Q: A glutamate in one of the target's loops has the antibody's first light-chain loop gathered around it. The target is an integrase DNA-binding domain-containing protein from an unclassified Magnetospirillum, possibly just one domain of it, and the binder is an Fv.

Target sequence: MAKKSAHGEAFLTYFHAKRGVLMSCHEDGVTLYRTPFSNGWKLFARKKADWTIEDWKAAKRRSAEQQPWWAREIRTLPSRATLQRWLEDSMCEATCGADVEHDGYGPGGSPSWLLALHLI

Starting Fv: VH: EVQLQQSGTVLARPGASVKMSCKASGYGSDLGLIHWVKQRPGQGLEWIGTINAEVEFISYNQKFKGKAKLTAVTSASTAYMEVSSLTNEDSAVYYCTRREHREYTRSVYWGQGTSVTVSS VL: DVLMTQTPLSLPVSLGDQASISCRSSQSLVGPKGNNYLEWYLQKPGQSPKLLIYKGSNRASGVPDRFSGSGSGTDFTLKISRVEAEDLGVYYCFQYLRGYTFGGGTKLEIK

The predicted pose of the binder on its target:
């Protein structure tokens, strides 16, 4: 397991909607990820040697800006316990906080957390 | 369109194990959430479990806990299922399937199936 | 566990007939917003299953309009208004509200 503190401060944290994971991008060129089911942060990728740190950081910021609007404000994930309770119920929350069915969408079109995290 | 290509027919002895694969390819070919389904000859369909390795999520039908083990290699877009302690009851076609839950549409992709025959 | 019971087990028809297949669940499949967590699949001989109907009544892409799904709660029906040779095979209902359960199947075959 990768320790987040071993890579210094993150300059960028964002939710990667296609993968369903929270990303942490660090000044040393490391990208970490986590999910509600991971045990902390794990290595996703390292900057390739032929990139400058500046170009690499700009590319990461573009990746965050390209996420769906509903993903851009996500900084935390539901706990494993919360997700297990939702999976046993007929309702859960959308990423916006509204109560929705498992494959439902909130008032503004944000998906259920189960959809966003690719658990259904 | 996503295509799921499964590994070939397996002839096995009682007590052995078999590991089969399901590879995603085509447009939008990230592995995502993969379900596994069993079908004995002339019988119906039975859900085994589901895996999304990118989010480290696995859920099993209680009947198959300890019998089936789901894994994946996300960089190869390949999911695996291992069925252990084989008996005649494990002779079946095993399918992998991927479901896409969109707001106004539903797509479900199935592999072609892996036939497993357990003979004494 | 949610049990899914299909009737009939075998449904012999003549081409051009209407066919009706029933699926009953041991628990309601309707969610709090009114959606039914039920799908219908067709498995033709030697093929993988294919989705026909989702959320109880919505046809999947490419599915002819002679297929219709109806019902709510615990009782669901799939109707085929005019059976064609390509419709023959085994039909399965499937629930995904609490776990995942297929019905036992209904074989549509020539009389």
């Amino acid at each position: 397991m990768a320790k987040k503190s071993a890579h210094g401060e993150a300059f960028l944290t964002y939710f990667h909607a296609k993968r369903g994971v929270l990303m942490s991008c660090h000044e040393d060129g490391v990208t970490l990820y986590r999910t509600p089911f991971s045990n902390g942060w794990k290595l996703f990728a390292r900057k390739k040697a032929d990139w400058t740190i500046e170009d690499w950081k700009a590319a990461k910021r573009r990746s965050a800006e390209q996420q769906p609007w509903w993903a851009r404000e996500i900084r935390t994930l539901p706990s494993r316990a919360t997700l297990q309770r939702w999976l046993e119920d007929s309702m859960c929350e959308a990423t916006c906080g509204a109560d929705v069915e498992h494959d439902g969408y909130g008032p503004g079109g944000s998906p259920s957390w189960l959809l966003a995290l690719h658990l259904i | 369109e996503v295509q799921l290509q499964q590994s070939g027919t397996v002839l096995a002895r009682p007590g052995a194990s078999v590991k089969m694969s399901c590879k995603a390819s085509g447009y939008g070919s990230d592995l995502g959430l993969i379900h596994w389904v069993k079908q004995r000859p002339g019988q119906g369909l039975e859900w085994i479990g589901t895996i999304n390795a990118e989010v480290e999520f696995i859920s099993y039908n209680q009947k198959f806990k300890g019998k089936a083990k789901l894994t994946a290699v996300t960089s190869a877009s390949t999911a695996y299922m291992e069925v252990s302690s084989l008996t005649n009851e494990d002779s079946a076609v095993y399918y992998c399937t991927r479901r896409e839950h969109r707001e106004y549409t539903r797509s479900v992709y199935w592999g072609q199936g892996t036939s497993v025959t357990v003979s004494s | 566990d949610v049990l899914m019971t299909q009737t009939p087990l075998s449904l012999p028809v003549s081409l051009g007939d209407q066919a009706s297949i029933s699926c009953r669940s041991s628990q309601s499949l309707v969610g709090p917003k009114g959606n039914n967590y039920l799908e219908w699949y067709l498995q033709k001989p030697g093929q993988s299953p294919k989705l026909l109907i989702y959320k109880g009544s919505n046809r999947a892409s490419g599915v002819p309009d002679r297929f219709s799904g109806s019902g709510s709660g615990t009782d669901f029906t799939l109707k085929i208004s005019r059976v064609e040779a390509e419709d023959l095979g085994v039909y399965y209902c499937f629930q995904y509200l609490r776990g995942y359960t297929f019905g036992g199947g209904t074989k549509l075959e020539i009389k």

How do they meet?

A: Every structure and binding outcome here is computed, not measured. Numbering is sequential along each chain, and antibody residues carry HC or LC for heavy or light chain. That glutamate is target Glu101, held by CDR-L1. CDR-H3 reaches target Asp103, Tyr105 and Leu115, while CDR-H2 covers target Phe37, Leu87 and Leu119.

Q: Does mutating HC glycine 28 to aspartate and HC glutamate 103 to arginine compromise predicted binding?

A: No, it's a predicted improvement, and the pair enters the baseline. In CDR-H1, HC Asp28 forms a salt bridge with target Lys18, where glycine has no stable contact. In CDR-H3, HC Arg103 keeps the glutamate's contact with target Tyr105 and adds a hydrogen bond through its own backbone. Removing an acid near an acidic target loop plausibly helps, but neither mutation is tested alone.

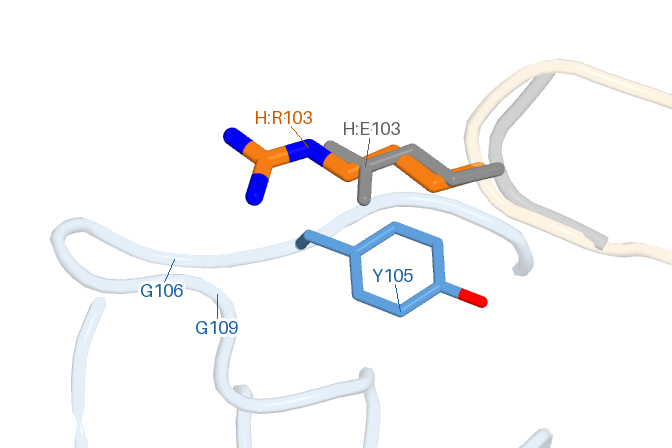
HC glutamate 103 to arginine beside target Tyr105, Gly106 and Gly109, with the old side chain gray, the new one orange and the target's residues blue. In every panel, a dashed line is a polar contact in that particular model; the discussion ignores those that don't recur across predictions.

Q: Would HC histidine 101 to tyrosine, HC arginine 102 to leucine, LC lysine 33 to glutamine and LC tyrosine 37 to lysine together strengthen the modelled grip?

A: Yes, predicted binding strengthens, and all four carry forward. HC Tyr101 gives up histidine's hydrogen bond to target Asp103 but still rests against it and reaches target Ile120. HC Leu102, like the arginine, only grazes target Tyr105.

In CDR-L1, LC Gln33 keeps lysine's contacts with target Glu101, touches Val100 and adds hydrogen bonds to the backbone of target Glu101 and Tyr105. LC Lys37 replaces tyrosine's hydrogen bonds to target Glu101 and Asp103 with salt bridges, a natural match for neighboring acids. The pose also shifts, so the credit stays shared.

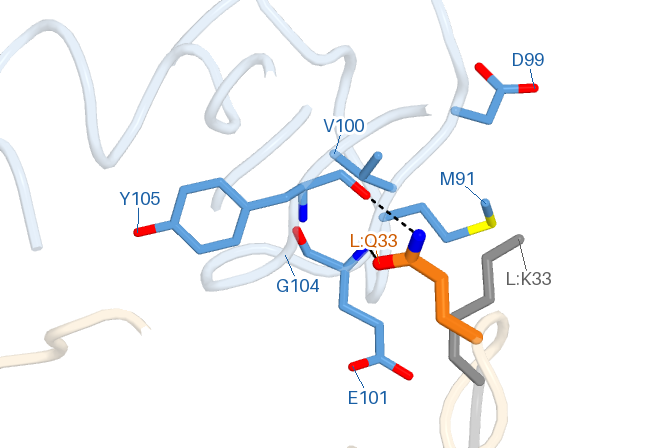
LC lysine 33 to glutamine, with target Val100, Glu101 and Tyr105 among the residues drawn.

Q: Is predicted binding preserved with HC glutamate 56 to tyrosine and HC phenylalanine 57 to tyrosine?

A: No, it's reduced in the prediction, so the baseline stays. Both sit in CDR-H2. HC Tyr56 still lies against target Arg80 but cannot make glutamate's salt bridge, and HC Tyr57 touches target Leu87 and Glu88 just as phenylalanine does. HC Val55 also loses its backbone hydrogen bond to target Gln84. The missing charge pair is a plausible cost, though the round doesn't isolate it.

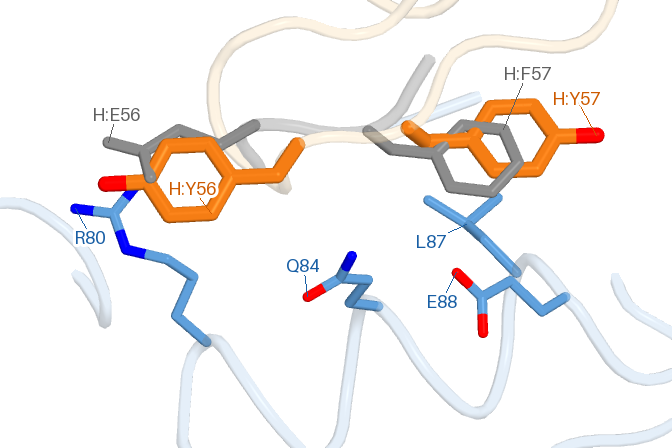
HC glutamate 56 to tyrosine and HC phenylalanine 57 to tyrosine, with target Arg80, Gln84, Leu87 and Glu88.

Q: Does HC aspartate 30 to valine strengthen or weaken the modelled complex?

A: It's predicted to weaken it. This CDR-H1 aspartate has no lasting target contact in the baseline, and valine merely brushes target His118. The contacts don't explain the loss.

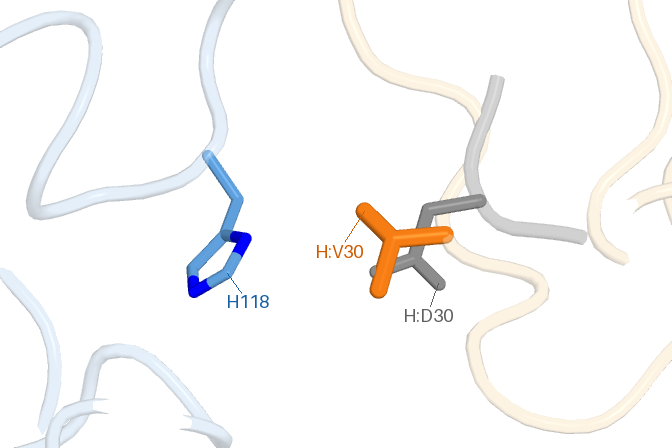
HC aspartate 30 to valine near target His118.

Q: Does the variant with HC glycine 32 to valine and HC tyrosine 101 to tryptophan show enhanced predicted affinity?

A: No, predicted affinity is diminished. HC Val32 rests on target His118, which glycine only skims. HC Trp101 keeps tyrosine's contacts with target Asp103 and Ile120, reaches Leu115, and adds hydrogen bonds to Tyr105 and Ile120. However, the pose shifts, and HC Glu54 loses its hold on target Phe37 and Arg80. The added bulk may be hard to accommodate, and either mutation could be responsible.

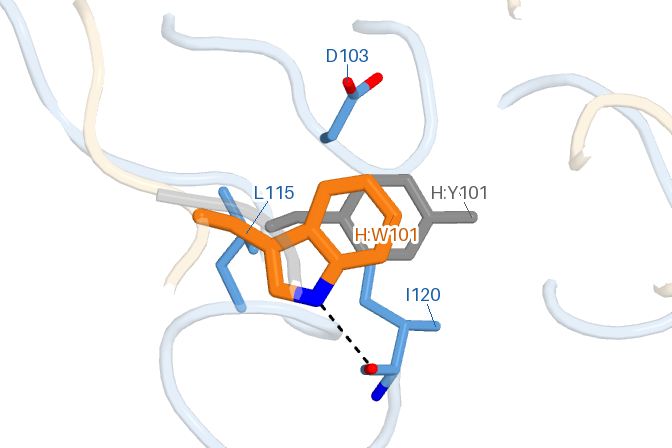
HC tyrosine 101 to tryptophan among target Asp103, Leu115 and Ile120.

Q: Does LC glycine 31 to glutamine compromise predicted binding relative to the baseline?

A: Yes, the prediction is that it does. Glutamine lies against target Glu101, which glycine scarcely reaches. The pose moves, with HC Asp28 and HC Asp30 gaining salt bridges to target Lys18 while HC Glu54 lets go of target Phe37 and Arg80. One reading is that CDR-L1 needs glycine's small size or flexibility here.

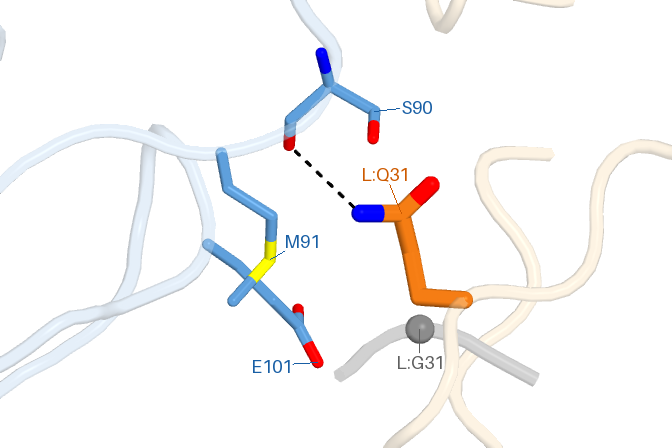
LC glycine 31 to glutamine beside target Ser90, Met91 and Glu101.

Q: Would HC tyrosine 101 to leucine strengthen the modelled grip?

A: No, the predicted grip is far weaker. Leucine retains the contact with target Ile120 but loses Asp103. This single mutation suggests that hydrophobicity alone isn't enough, and that tyrosine's longer, flat side chain suits the span between those target residues.

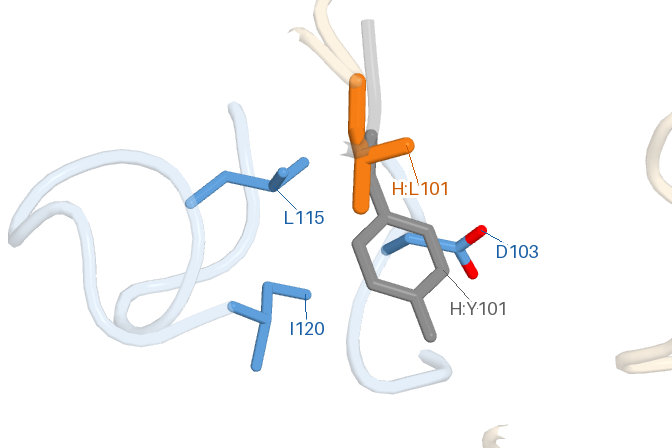
HC tyrosine 101 to leucine, with target Asp103, Leu115 and Ile120.

Q: Is predicted binding preserved with HC arginine 99 to aspartate?

A: No, it drops sharply in the prediction. This CDR-H3 arginine only grazes target Ile120, and aspartate makes no consistent contact. Yet HC Arg106 loses its salt bridge to target Asp103, which LC Lys55 picks up. The charge reversal may disturb CDR-H3 or make it a poorer match for the acidic target loop.

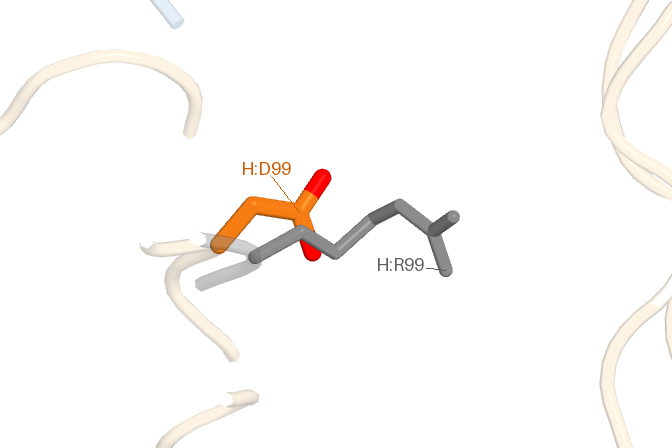
HC arginine 99 to aspartate, with no target residue close enough to draw.

Q: Do HC phenylalanine 57 to serine and HC arginine 103 to valine strengthen or weaken the modelled complex?

A: They're predicted to weaken it greatly, and the variant has no reliable placement on the target. In the baseline, HC Phe57 covers target Leu87 and Glu88, and HC Arg103 lies along target Tyr105. Shortening both probably removes support from separate parts of the site, but their shares are unknown.

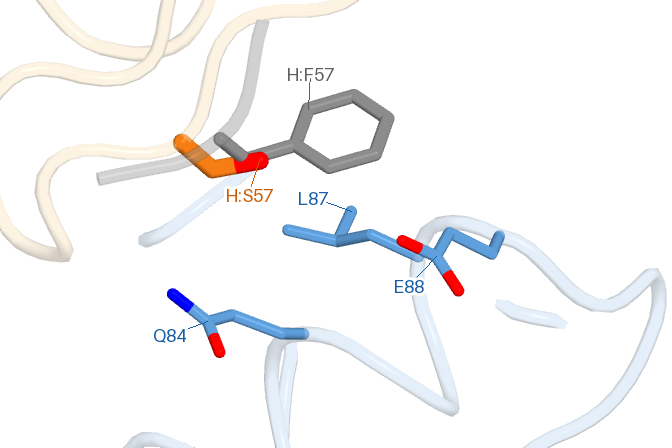
HC phenylalanine 57 to serine, overlaid on the baseline pose with target Gln84, Leu87 and Glu88.

Q: Does HC valine 55 to aspartate give enhanced predicted affinity?

A: No, predicted affinity is greatly diminished, and the docking becomes uncertain. In the baseline, this CDR-H2 valine nestles among target Phe37, Leu83, Gln84, Leu87 and Leu119, with its backbone hydrogen-bonded to Gln84. Burying a charge in such oily surroundings is costly, which likely explains the result.

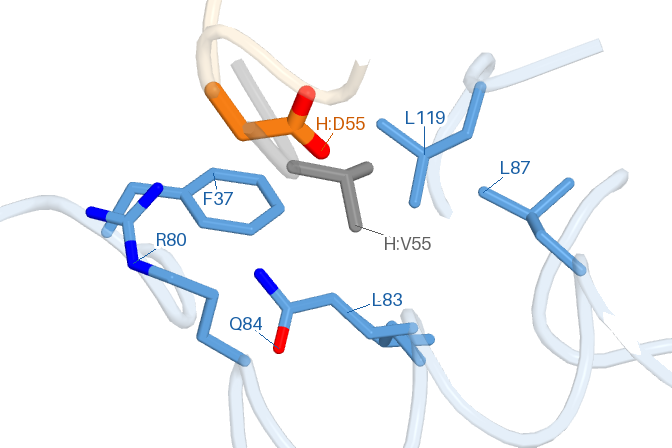
HC valine 55 to aspartate, overlaid on the baseline pose with target residues including Phe37, Leu83, Leu87 and Leu119.

Q: Do HC leucine 33 to phenylalanine and HC leucine 102 to phenylalanine compromise predicted binding?

A: Yes, severely, and the prediction settles on no trustworthy arrangement. In the baseline, HC Leu33 in CDR-H1 sits against target Ile120, while HC Leu102 just brushes target Tyr105. A rigid ring may crowd either position, but there are no dependable new contacts to check that against.

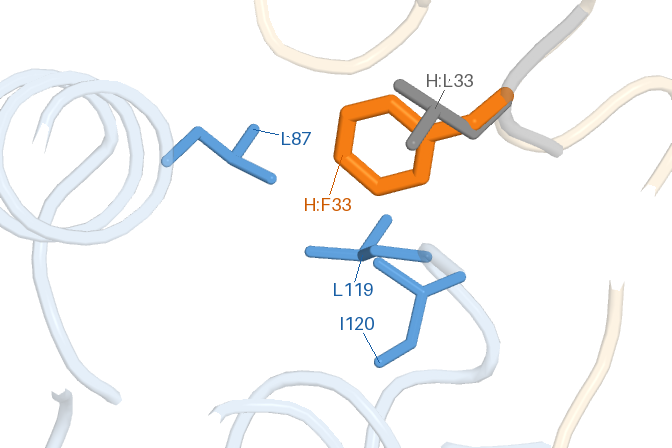
HC leucine 33 to phenylalanine, overlaid on the baseline pose with target Leu87, Leu119 and Ile120.

Q: Would LC proline 32 to isoleucine strengthen the modelled grip?

A: Yes, predicted binding strengthens, and this becomes the baseline. Proline touches target Met91 and Glu101. Isoleucine keeps Met91, reaches target Asp99 and Val100, and makes a backbone hydrogen bond to Glu101. It offers a branched hydrophobic side chain and the backbone NH that proline lacks, and both may help. The pose shifts too, bringing HC Leu33 onto target Leu119 and HC Glu54 into a salt bridge with target Arg19.

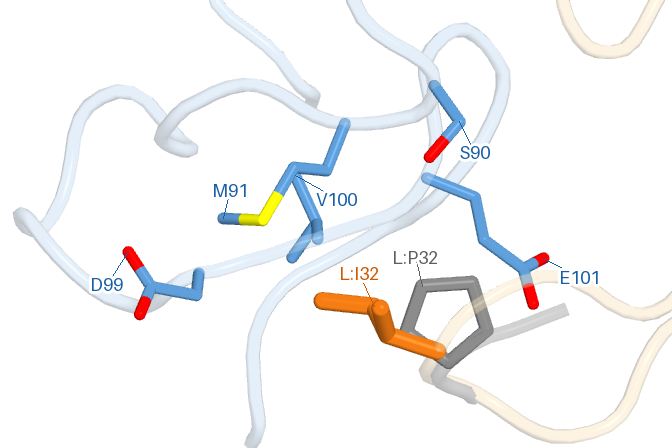
LC proline 32 to isoleucine among target Ser90, Met91, Asp99, Val100 and Glu101.

Q: Is predicted binding preserved with LC glycine 31 to phenylalanine and LC tyrosine 96 to glutamate?

A: No, it's predicted to fall. LC Phe31 spreads over target Ser90, Met91 and Glu101, far more than glycine covers, but LC Gly34 and LC Asn35 lose their backbone hydrogen bonds to Glu101. In CDR-L3, LC Glu96 loses tyrosine's faint contact with target Asp103 and may put like charges near each other. As with glutamine, a side chain at LC position 31 may disturb the loop, though here the cause isn't isolated.

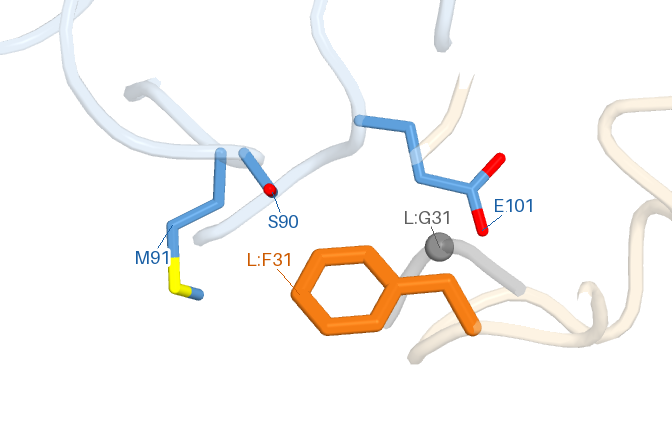
LC glycine 31 to phenylalanine beside target Ser90, Met91 and Glu101.

Q: Do HC aspartate 30 to phenylalanine, HC leucine 33 to lysine, HC phenylalanine 57 to asparagine and HC tyrosine 101 to proline strengthen or weaken the modelled complex?

A: They weaken it drastically in the prediction, leaving no credible pose. In the baseline, HC Asp30 only skims target Lys18, but HC Leu33 contacts target Leu119 and Ile120, HC Phe57 target Phe37, Leu87 and Leu119, and HC Tyr101 target Asp103, Leu115 and Ile120. Polar replacements probably suit those hydrophobic surfaces poorly, and proline may distort CDR-H3. No single mutation can be blamed.

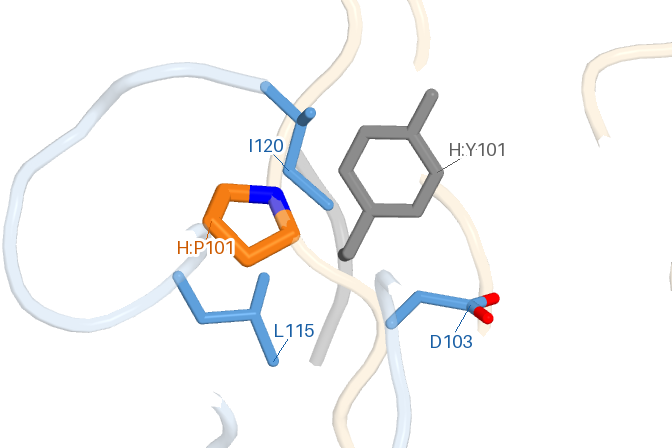
HC tyrosine 101 to proline, overlaid on the baseline pose with target Asp103, Leu115 and Ile120.

Q: Does HC serine 29 to aspartate give enhanced predicted affinity?

A: No, predicted affinity is comparable, and the baseline stays. Neither side chain engages the target consistently from this CDR-H1 position. LC Arg98 gains a contact with target Ser90, without evident benefit.

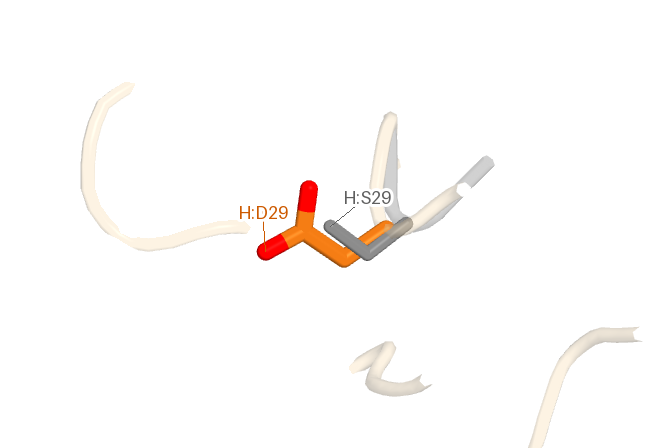
HC serine 29 to aspartate, with no target residue near enough to draw.

Q: Which design comes out best overall?

A: The one carrying HC Asp28, HC Tyr101, HC Leu102, HC Arg103, LC Ile32, LC Gln33 and LC Lys37. It is predicted to bind far better than the start, with a confidently modelled interface, although the early salt bridge from HC Asp28 doesn't persist in it.

Final Fv: VH: EVQLQQSGTVLARPGASVKMSCKASGYDSDLGLIHWVKQRPGQGLEWIGTINAEVEFISYNQKFKGKAKLTAVTSASTAYMEVSSLTNEDSAVYYCTRREYLRYTRSVYWGQGTSVTVSS VL: DVLMTQTPLSLPVSLGDQASISCRSSQSLVGIQGNNKLEWYLQKPGQSPKLLIYKGSNRASGVPDRFSGSGSGTDFTLKISRVEAEDLGVYYCFQYLRGYTFGGGTKLEIK

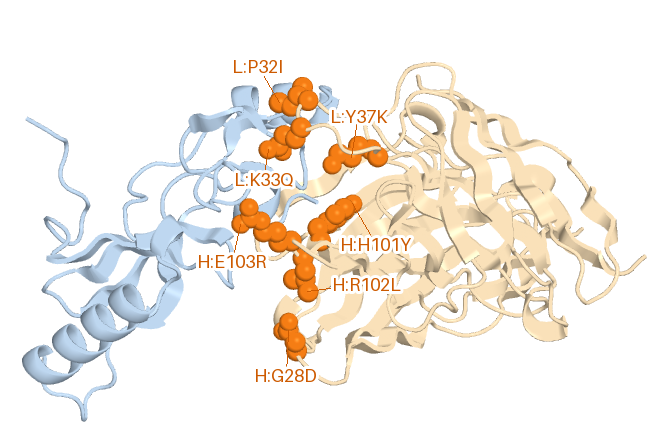
The whole final complex, with the target pale blue, the binder pale orange and the side chains that differ from the start as orange spheres.

Q: What does this target want from a binder?

A: The predictions favor positive charge facing target Glu101 and Asp103, supplied by LC Lys37 and HC Arg106, with HC Arg99 retained in support. They favor a CDR-L1 that wraps target Glu101 in hydrogen bonds, with glycine at LC 31, a branched hydrophobic residue at LC 32 and glutamine at LC 33.

Around target Phe37, Leu87, Leu115, Leu119 and Ile120, they favor the nonpolar surfaces of HC Leu33, HC Val55, HC Phe57 and HC Tyr101. HC Arg103 covers target Tyr105, while HC Glu54 and HC Glu56 pair with target Arg19 and Lys42.

They disfavor an acid at HC 55 or HC 99, leucine in place of HC Tyr101, and a large side chain at LC 31. Bulk added just to gain contacts deserves caution, since several variants touch more of the target locally yet are predicted to bind worse.